Substitutions in a minibinder directed at a RidA family protein

Target, a RidA family protein: MERKPILDAKTIGPYSPAQKVGNFLFVSGQIGLNPTTGVLENKDIETETKQTLVNLLAILNSAGYDSGDVISTTVYLKDIGDFAAMNAVYASFFQQGNYPTRATVQVAALPKDARVEISAIAYRQHKR

Starting binder: RRRKERELRELERLIRKSKKDPAADLRYLKEVAKILGADGTEESDERAASFLRFVKRIYYGVD

Here is the predicted structure of the unmutated complex.
Amino acid sequence: MERKPILDAKTIGPYSPAQKVGNFLFVSGQIGLNPTTGVLENKDIETETKQTLVNLLAILNSAGYDSGDVISTTVYLKDIGDFAAMNAVYASFFQQGNYPTRATVQVAALPKDARVEISAIAYRQHKR
Amino acid sequence: RRRKERELRELERLIRKSKKDPAADLRYLKEVAKILGADGTEESDERAASFLRFVKRIYYGVD
């Protein structure tokens, strides 16, 4: 078991929860909700995806991880027809040549009538 | 040097110049950057600045 400062979902604050297990960080699915106002940023799928990814990044960074540490994502879309627009924003979140594994699926509904939800697993091995 | 403050000023300028979609809520972004940089160390300042640079890239396509 790798030793770390105690960082878990409860110590990151009122944002969506994450669980750290050894070097892994499991991040709950994020939607494009602005946590300060409680408003879903849903003008269009691009804006909603951007807010979703910024929410994901805030959790990652608060736990000592960054987007380069993400090894797997799952993308949930209300409408699979949004795939191309979501994907363009998603690609800018990660480094080319180091994309995480991914599944993308259409779902019947998402919380707060969101168009997109993204969950992630990150891994960071601390220096030896 | 205060990298977080420099990045935040640039983000604010980009938001003001944009006539299209507003960026994500600046209040939220400031709050996250404040939390990330709360320790006052160079490491925490860089972490906050890195977050803001990433936000600029996602919303405005700049580094």

All structures and binding outcomes below were predicted by computation, and none was measured.

1. In the V32I+R47H variant, binding was predicted to be weaker than in the parent sequence, here the starting design. On the binder's second helix, V32 had rested against target A58, while R47 on the third helix only grazed target N61. The candidate could not be placed reliably, so neither substitution could be singled out.

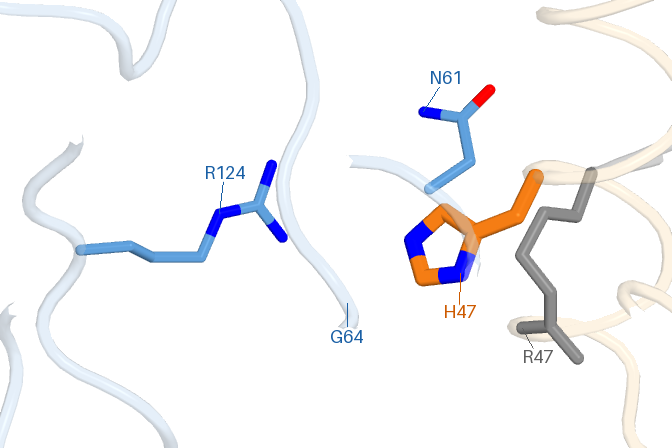
R47H near target N61, G64 and R124, with the old side chain gray, the new one orange and target residues blue. Throughout, dashed lines are the polar contacts of just the one model drawn; the text goes by what most predictions agree on, which may be fewer bonds.

2. L36F+I58V was evaluated next, and the prediction was strongly unfavorable. Binder L36, in helix 2, had lain against target N61 and S62, and I58, in helix 3, against target K50 and F93. No dependable pose emerged. Phenylalanine may have crowded the first site, or the shorter valine underfilled the second.

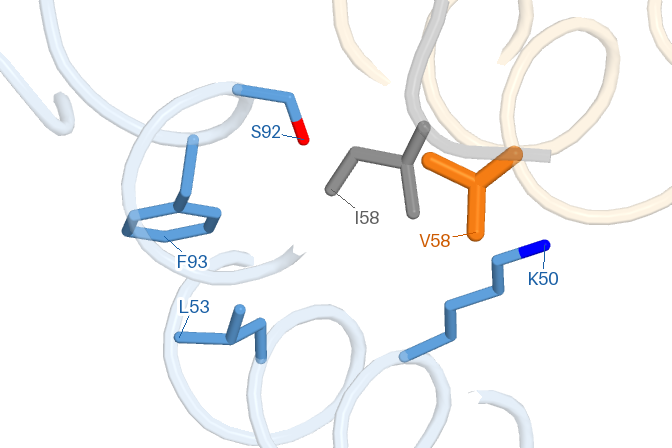
I58V beside target K50, L53, S92 and F93.

3. The Y28L+R57S pair sharply reduced predicted affinity. Binder Y28, in helix 2, had packed against target P35 and hydrogen-bonded to target N55, whereas R57, in helix 3, brushed target S92 and F93. Leucine lacks tyrosine's ring and hydroxyl, and serine lacks arginine's reach, but the modelled complex was too uncertain to show which mattered.

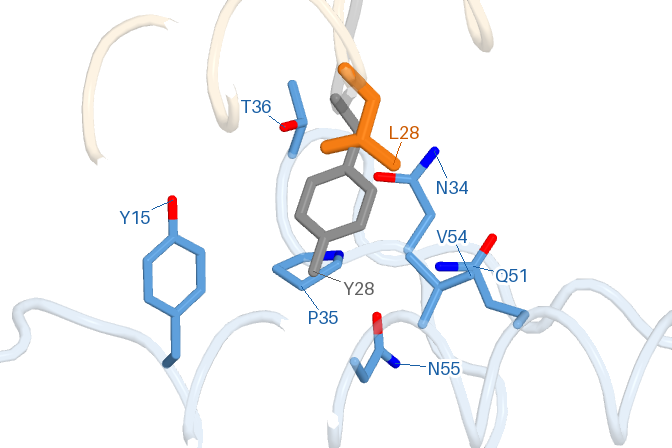
Y28L, overlaid on the earlier design's pose, near target P35, V54 and N55.

4. With D21N+F51V swapped in, the design became a much weaker binder in the model. The binder's loop residue D21 had formed a salt bridge with target K43 and a hydrogen bond with target T47. In helix 3, F51 had covered target V54, L57 and A58. Losing the charge or the broad nonpolar ring could explain the decline, though no trustworthy arrangement was found.

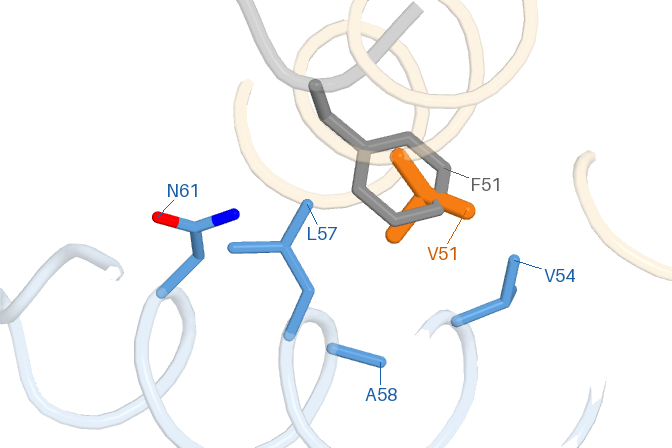
F51V facing target V54, L57, A58 and N61.

5. Carrying A24P+I35V, the binder was expected to attach far more firmly, and this candidate became the parent sequence. Loop residue A24 had skimmed target Q51, but proline made no lasting contact. In helix 2, I35 had no regular partner, and valine just reached target L7. Elsewhere, binder P22 settled against target K43 and T47, and D25 against target N34, while Y59 left target V54. Proline restricts the backbone and may have held the loop in a useful shape, although the two substitutions were never separated.

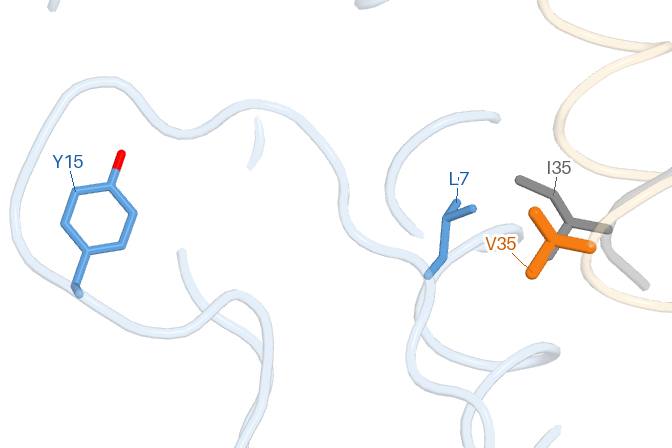
I35V near target L7 and Y15.

6. The model estimated that K20A+D25H greatly diminished binding. Binder loop position 20 had no persistent target contact with either side chain. D25 had hydrogen-bonded to and packed against target N34, and histidine kept both interactions while adding the same two with target E41. These richer contacts did not explain the loss.

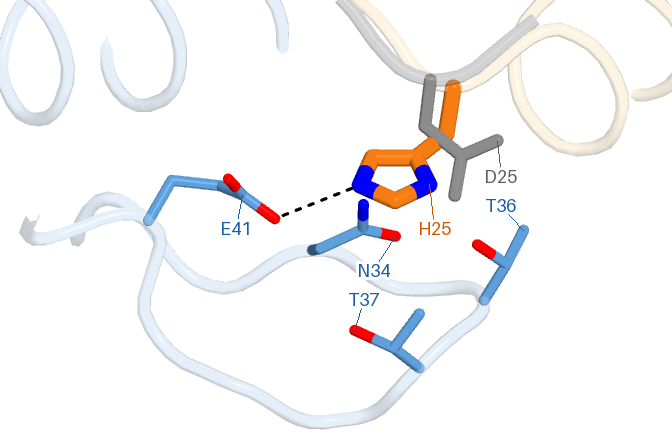
D25H beside target N34, T36, T37 and E41.

7. In the Y28E+L36I variant, the predicted association was much weaker than in the parent sequence. Binder Y28 had engaged target P35 and N55, and L36 had met target N61 and S62. The candidate's position remained unresolved. Glutamate may have put a charge against a partly nonpolar surface, and isoleucine, which branches nearer the backbone, may have fitted less well than leucine.

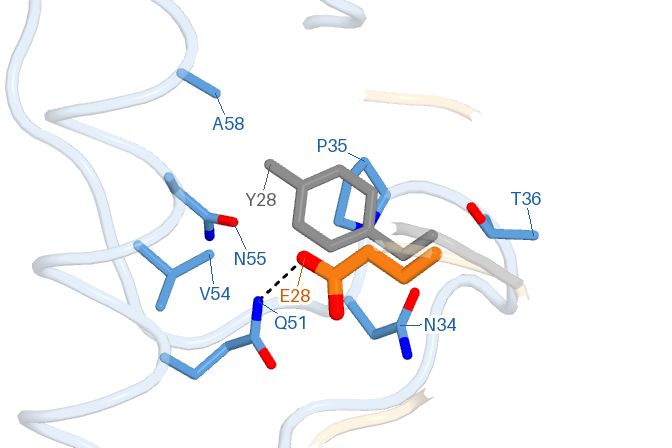
Y28E among target N34, P35, V54 and N55.

8. For F51Y+R57M, the computed verdict was strongly unfavorable. Binder F51 had occupied the nonpolar patch of target V54, L57 and A58, and R57 in the current parent donated a hydrogen bond to the backbone of target S92. No credible pose was obtained. Tyrosine's hydroxyl may have been costly to bury, and methionine's side chain could not supply that bond.

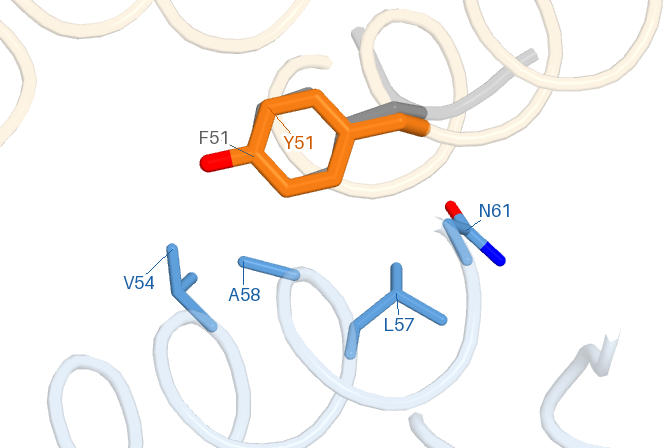
F51Y opposite target V54, L57, A58 and N61.

9. The V32I+I58T substitutions markedly lowered predicted affinity. Binder V32 had touched target L7 and A58, whereas isoleucine kept only A58. At position 58 of the binder, threonine retained target K50 but lost F93. This suggested that reaching the aromatic ring required a sizeable nonpolar side chain, consistent with the I58V candidate, although V32I had also appeared in an earlier decline.

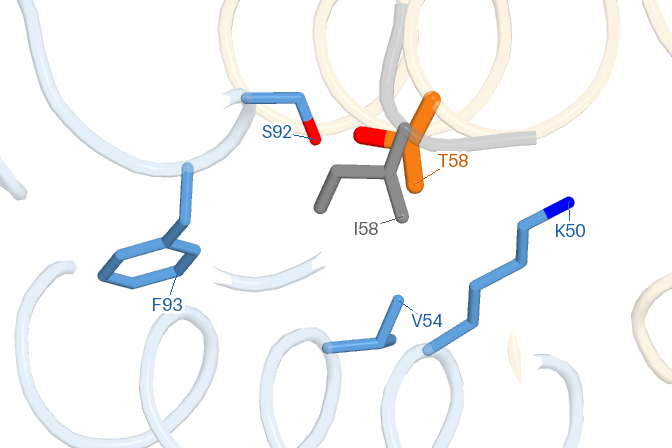
I58T near target K50, V54, S92 and F93.

10. Introducing D25R+R57H produced a far weaker predicted binder. Binder D25 had bonded to target N34, and R57 to the backbone of target S92, but the new contacts could not be established. Arginine reversed the charge and added length at position 25, while histidine may have been too short at 57.

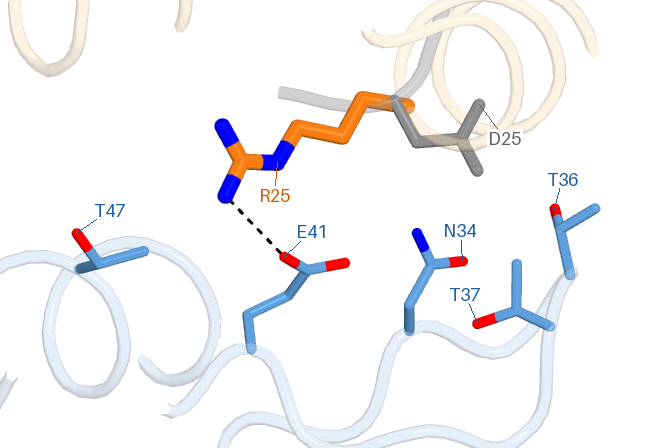
D25R near target N34, T37 and E41.

11. With D25L+L36E, the binder was expected to hold the target much less firmly. Leucine removed the group through which binder D25 had hydrogen-bonded to target N34, and glutamate introduced a charge where L36 had packed against target N61 and S62. Either could have been harmful, and the placement was too doubtful to decide.

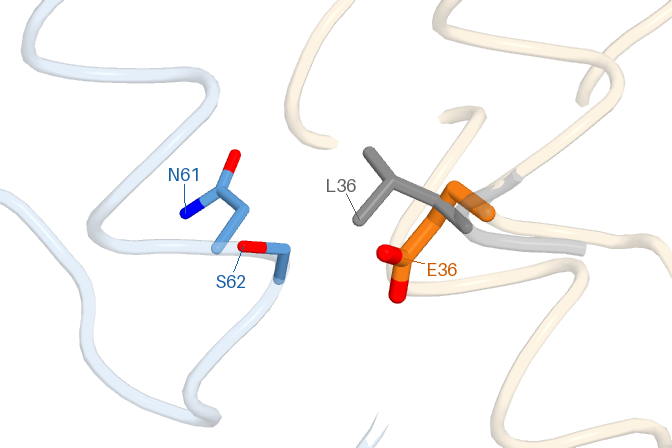
L36E, superimposed on the earlier design's pose, beside target N61 and S62.

12. By the model's estimate, F51L+Y59Q weakened binding severely. Both removed aromatic rings from the binder's third helix, where F51 had spanned target V54, L57 and A58 and Y59 had leaned on target K50. No firm pose resulted. Together with the valine and tyrosine candidates, this hinted that position 51 suited a large, wholly nonpolar ring.

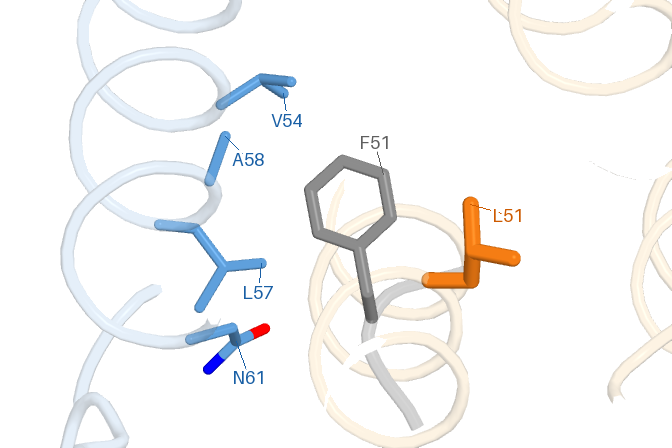
F51L, laid over the earlier design's pose, facing target V54, L57, A58 and N61.

13. In the D25K+L36Y variant, modelled binding fell far below that of the parent sequence. Binder D25 had contacted target N34, and L36 target N61 and S62, but the candidate found no convincing orientation. As in earlier replacements at these positions, the original side chains' size and chemistry may have fitted better than the new ones.

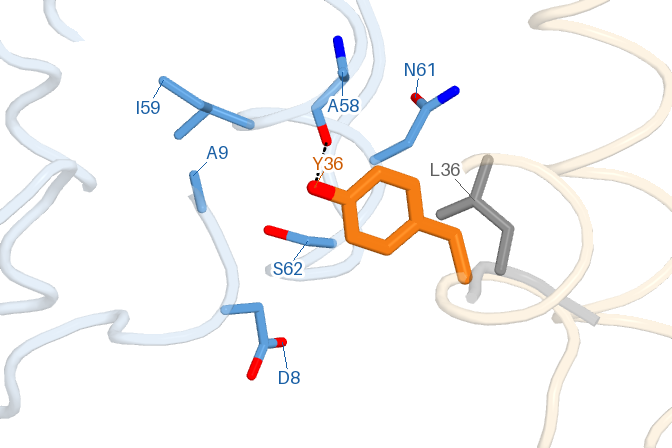
L36Y near target A58, N61 and S62.

14. P22M+V55I was assessed as unfavorable for predicted binding. In the binder's loop, methionine kept proline's contact with target K43 but not T47. In helix 3, isoleucine met target V54 as valine had. Binder D21 gained packing and a salt bridge with K43, and Y28 reached V54, but F51 lost that residue. The larger isoleucine may have displaced the ring, and the salt bridge apparently did not compensate.

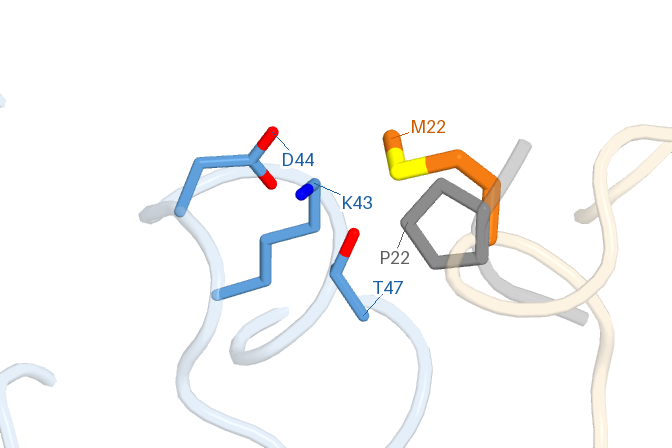
P22M beside target K43, D44 and T47.

15. The P22Q+F54T pair enhanced predicted affinity and was carried forward as the new parent sequence. Glutamine only brushed target K43 and T47, against which binder P22 had packed. In helix 3, F54 had contacted target L57, S67 and F93, and threonine kept L57 alone. Binder Y28 meanwhile gained target V54. The smaller side chain may have let the helices seat differently, but the contacts, mostly losses, did not clearly account for the improvement.

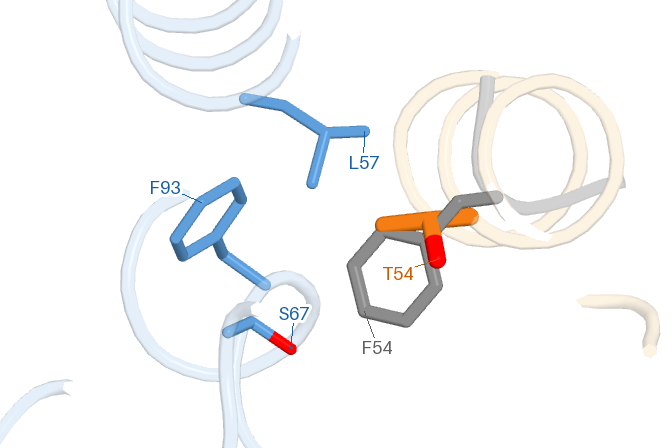
F54T near target L57, S67 and F93.

16. With R27Y+Y28M swapped in, the design was predicted to bind about as well as the parent sequence, which was retained. In helix 2, tyrosine met target T36 as binder R27 had. Methionine lost Y28's hydrogen bond to target N55, kept P35 and V54, and added N34 and T36. Binder E31 also reached T36, but V32 and V55 lost their contacts with target A58 and V54, and binder D25 approached the similarly charged target E41. Gains and losses may have balanced, suggesting that wider packing could replace the N55 bond.

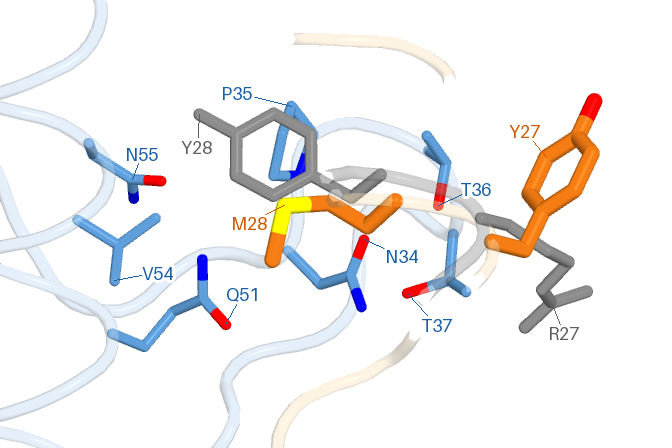
R27Y+Y28M beside target N34, P35, T36, V54 and N55.

The best design was candidate 15, carrying P22Q+A24P+I35V+F54T. It had a confidently modelled interface and was predicted to bind far better than the starting design.

Final binder: RRRKERELRELERLIRKSKKDQAPDLRYLKEVAKVLGADGTEESDERAASFLRTVKRIYYGVD

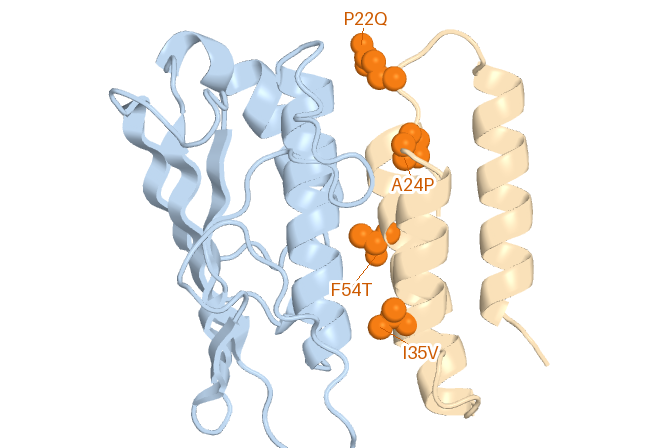
The final complex, with the target pale blue, the binder pale orange and side chains differing from the start as orange spheres.

The predictions favored nonpolar coverage of the target helix bearing K50, V54, L57 and A58. In the binder, this meant phenylalanine at 51, valines at 32 and 55, isoleucine at 58 reaching target F93, and tyrosine at 59 against K50, with leucine at 36 meeting N61 and S62. Position 54 needed no ring, as threonine sufficed. Around this core, the model favored binder D25 bonding to target N34, R57 bonding to the backbone of S92 and F93, and tyrosine at 28 over P35 and V54, or methionine there alongside Y27. The largest predicted gain came from A24P+I35V, at positions that scarcely touched the target.

The predictions disfavored replacing binder D25, L36, F51 or R57, shortening I58, enlarging V32 or V55, and placing leucine or glutamate at 28. Because every substitution was tested with a partner, these preferences remained inferences, and additional contacts alone were no guarantee of better predicted binding.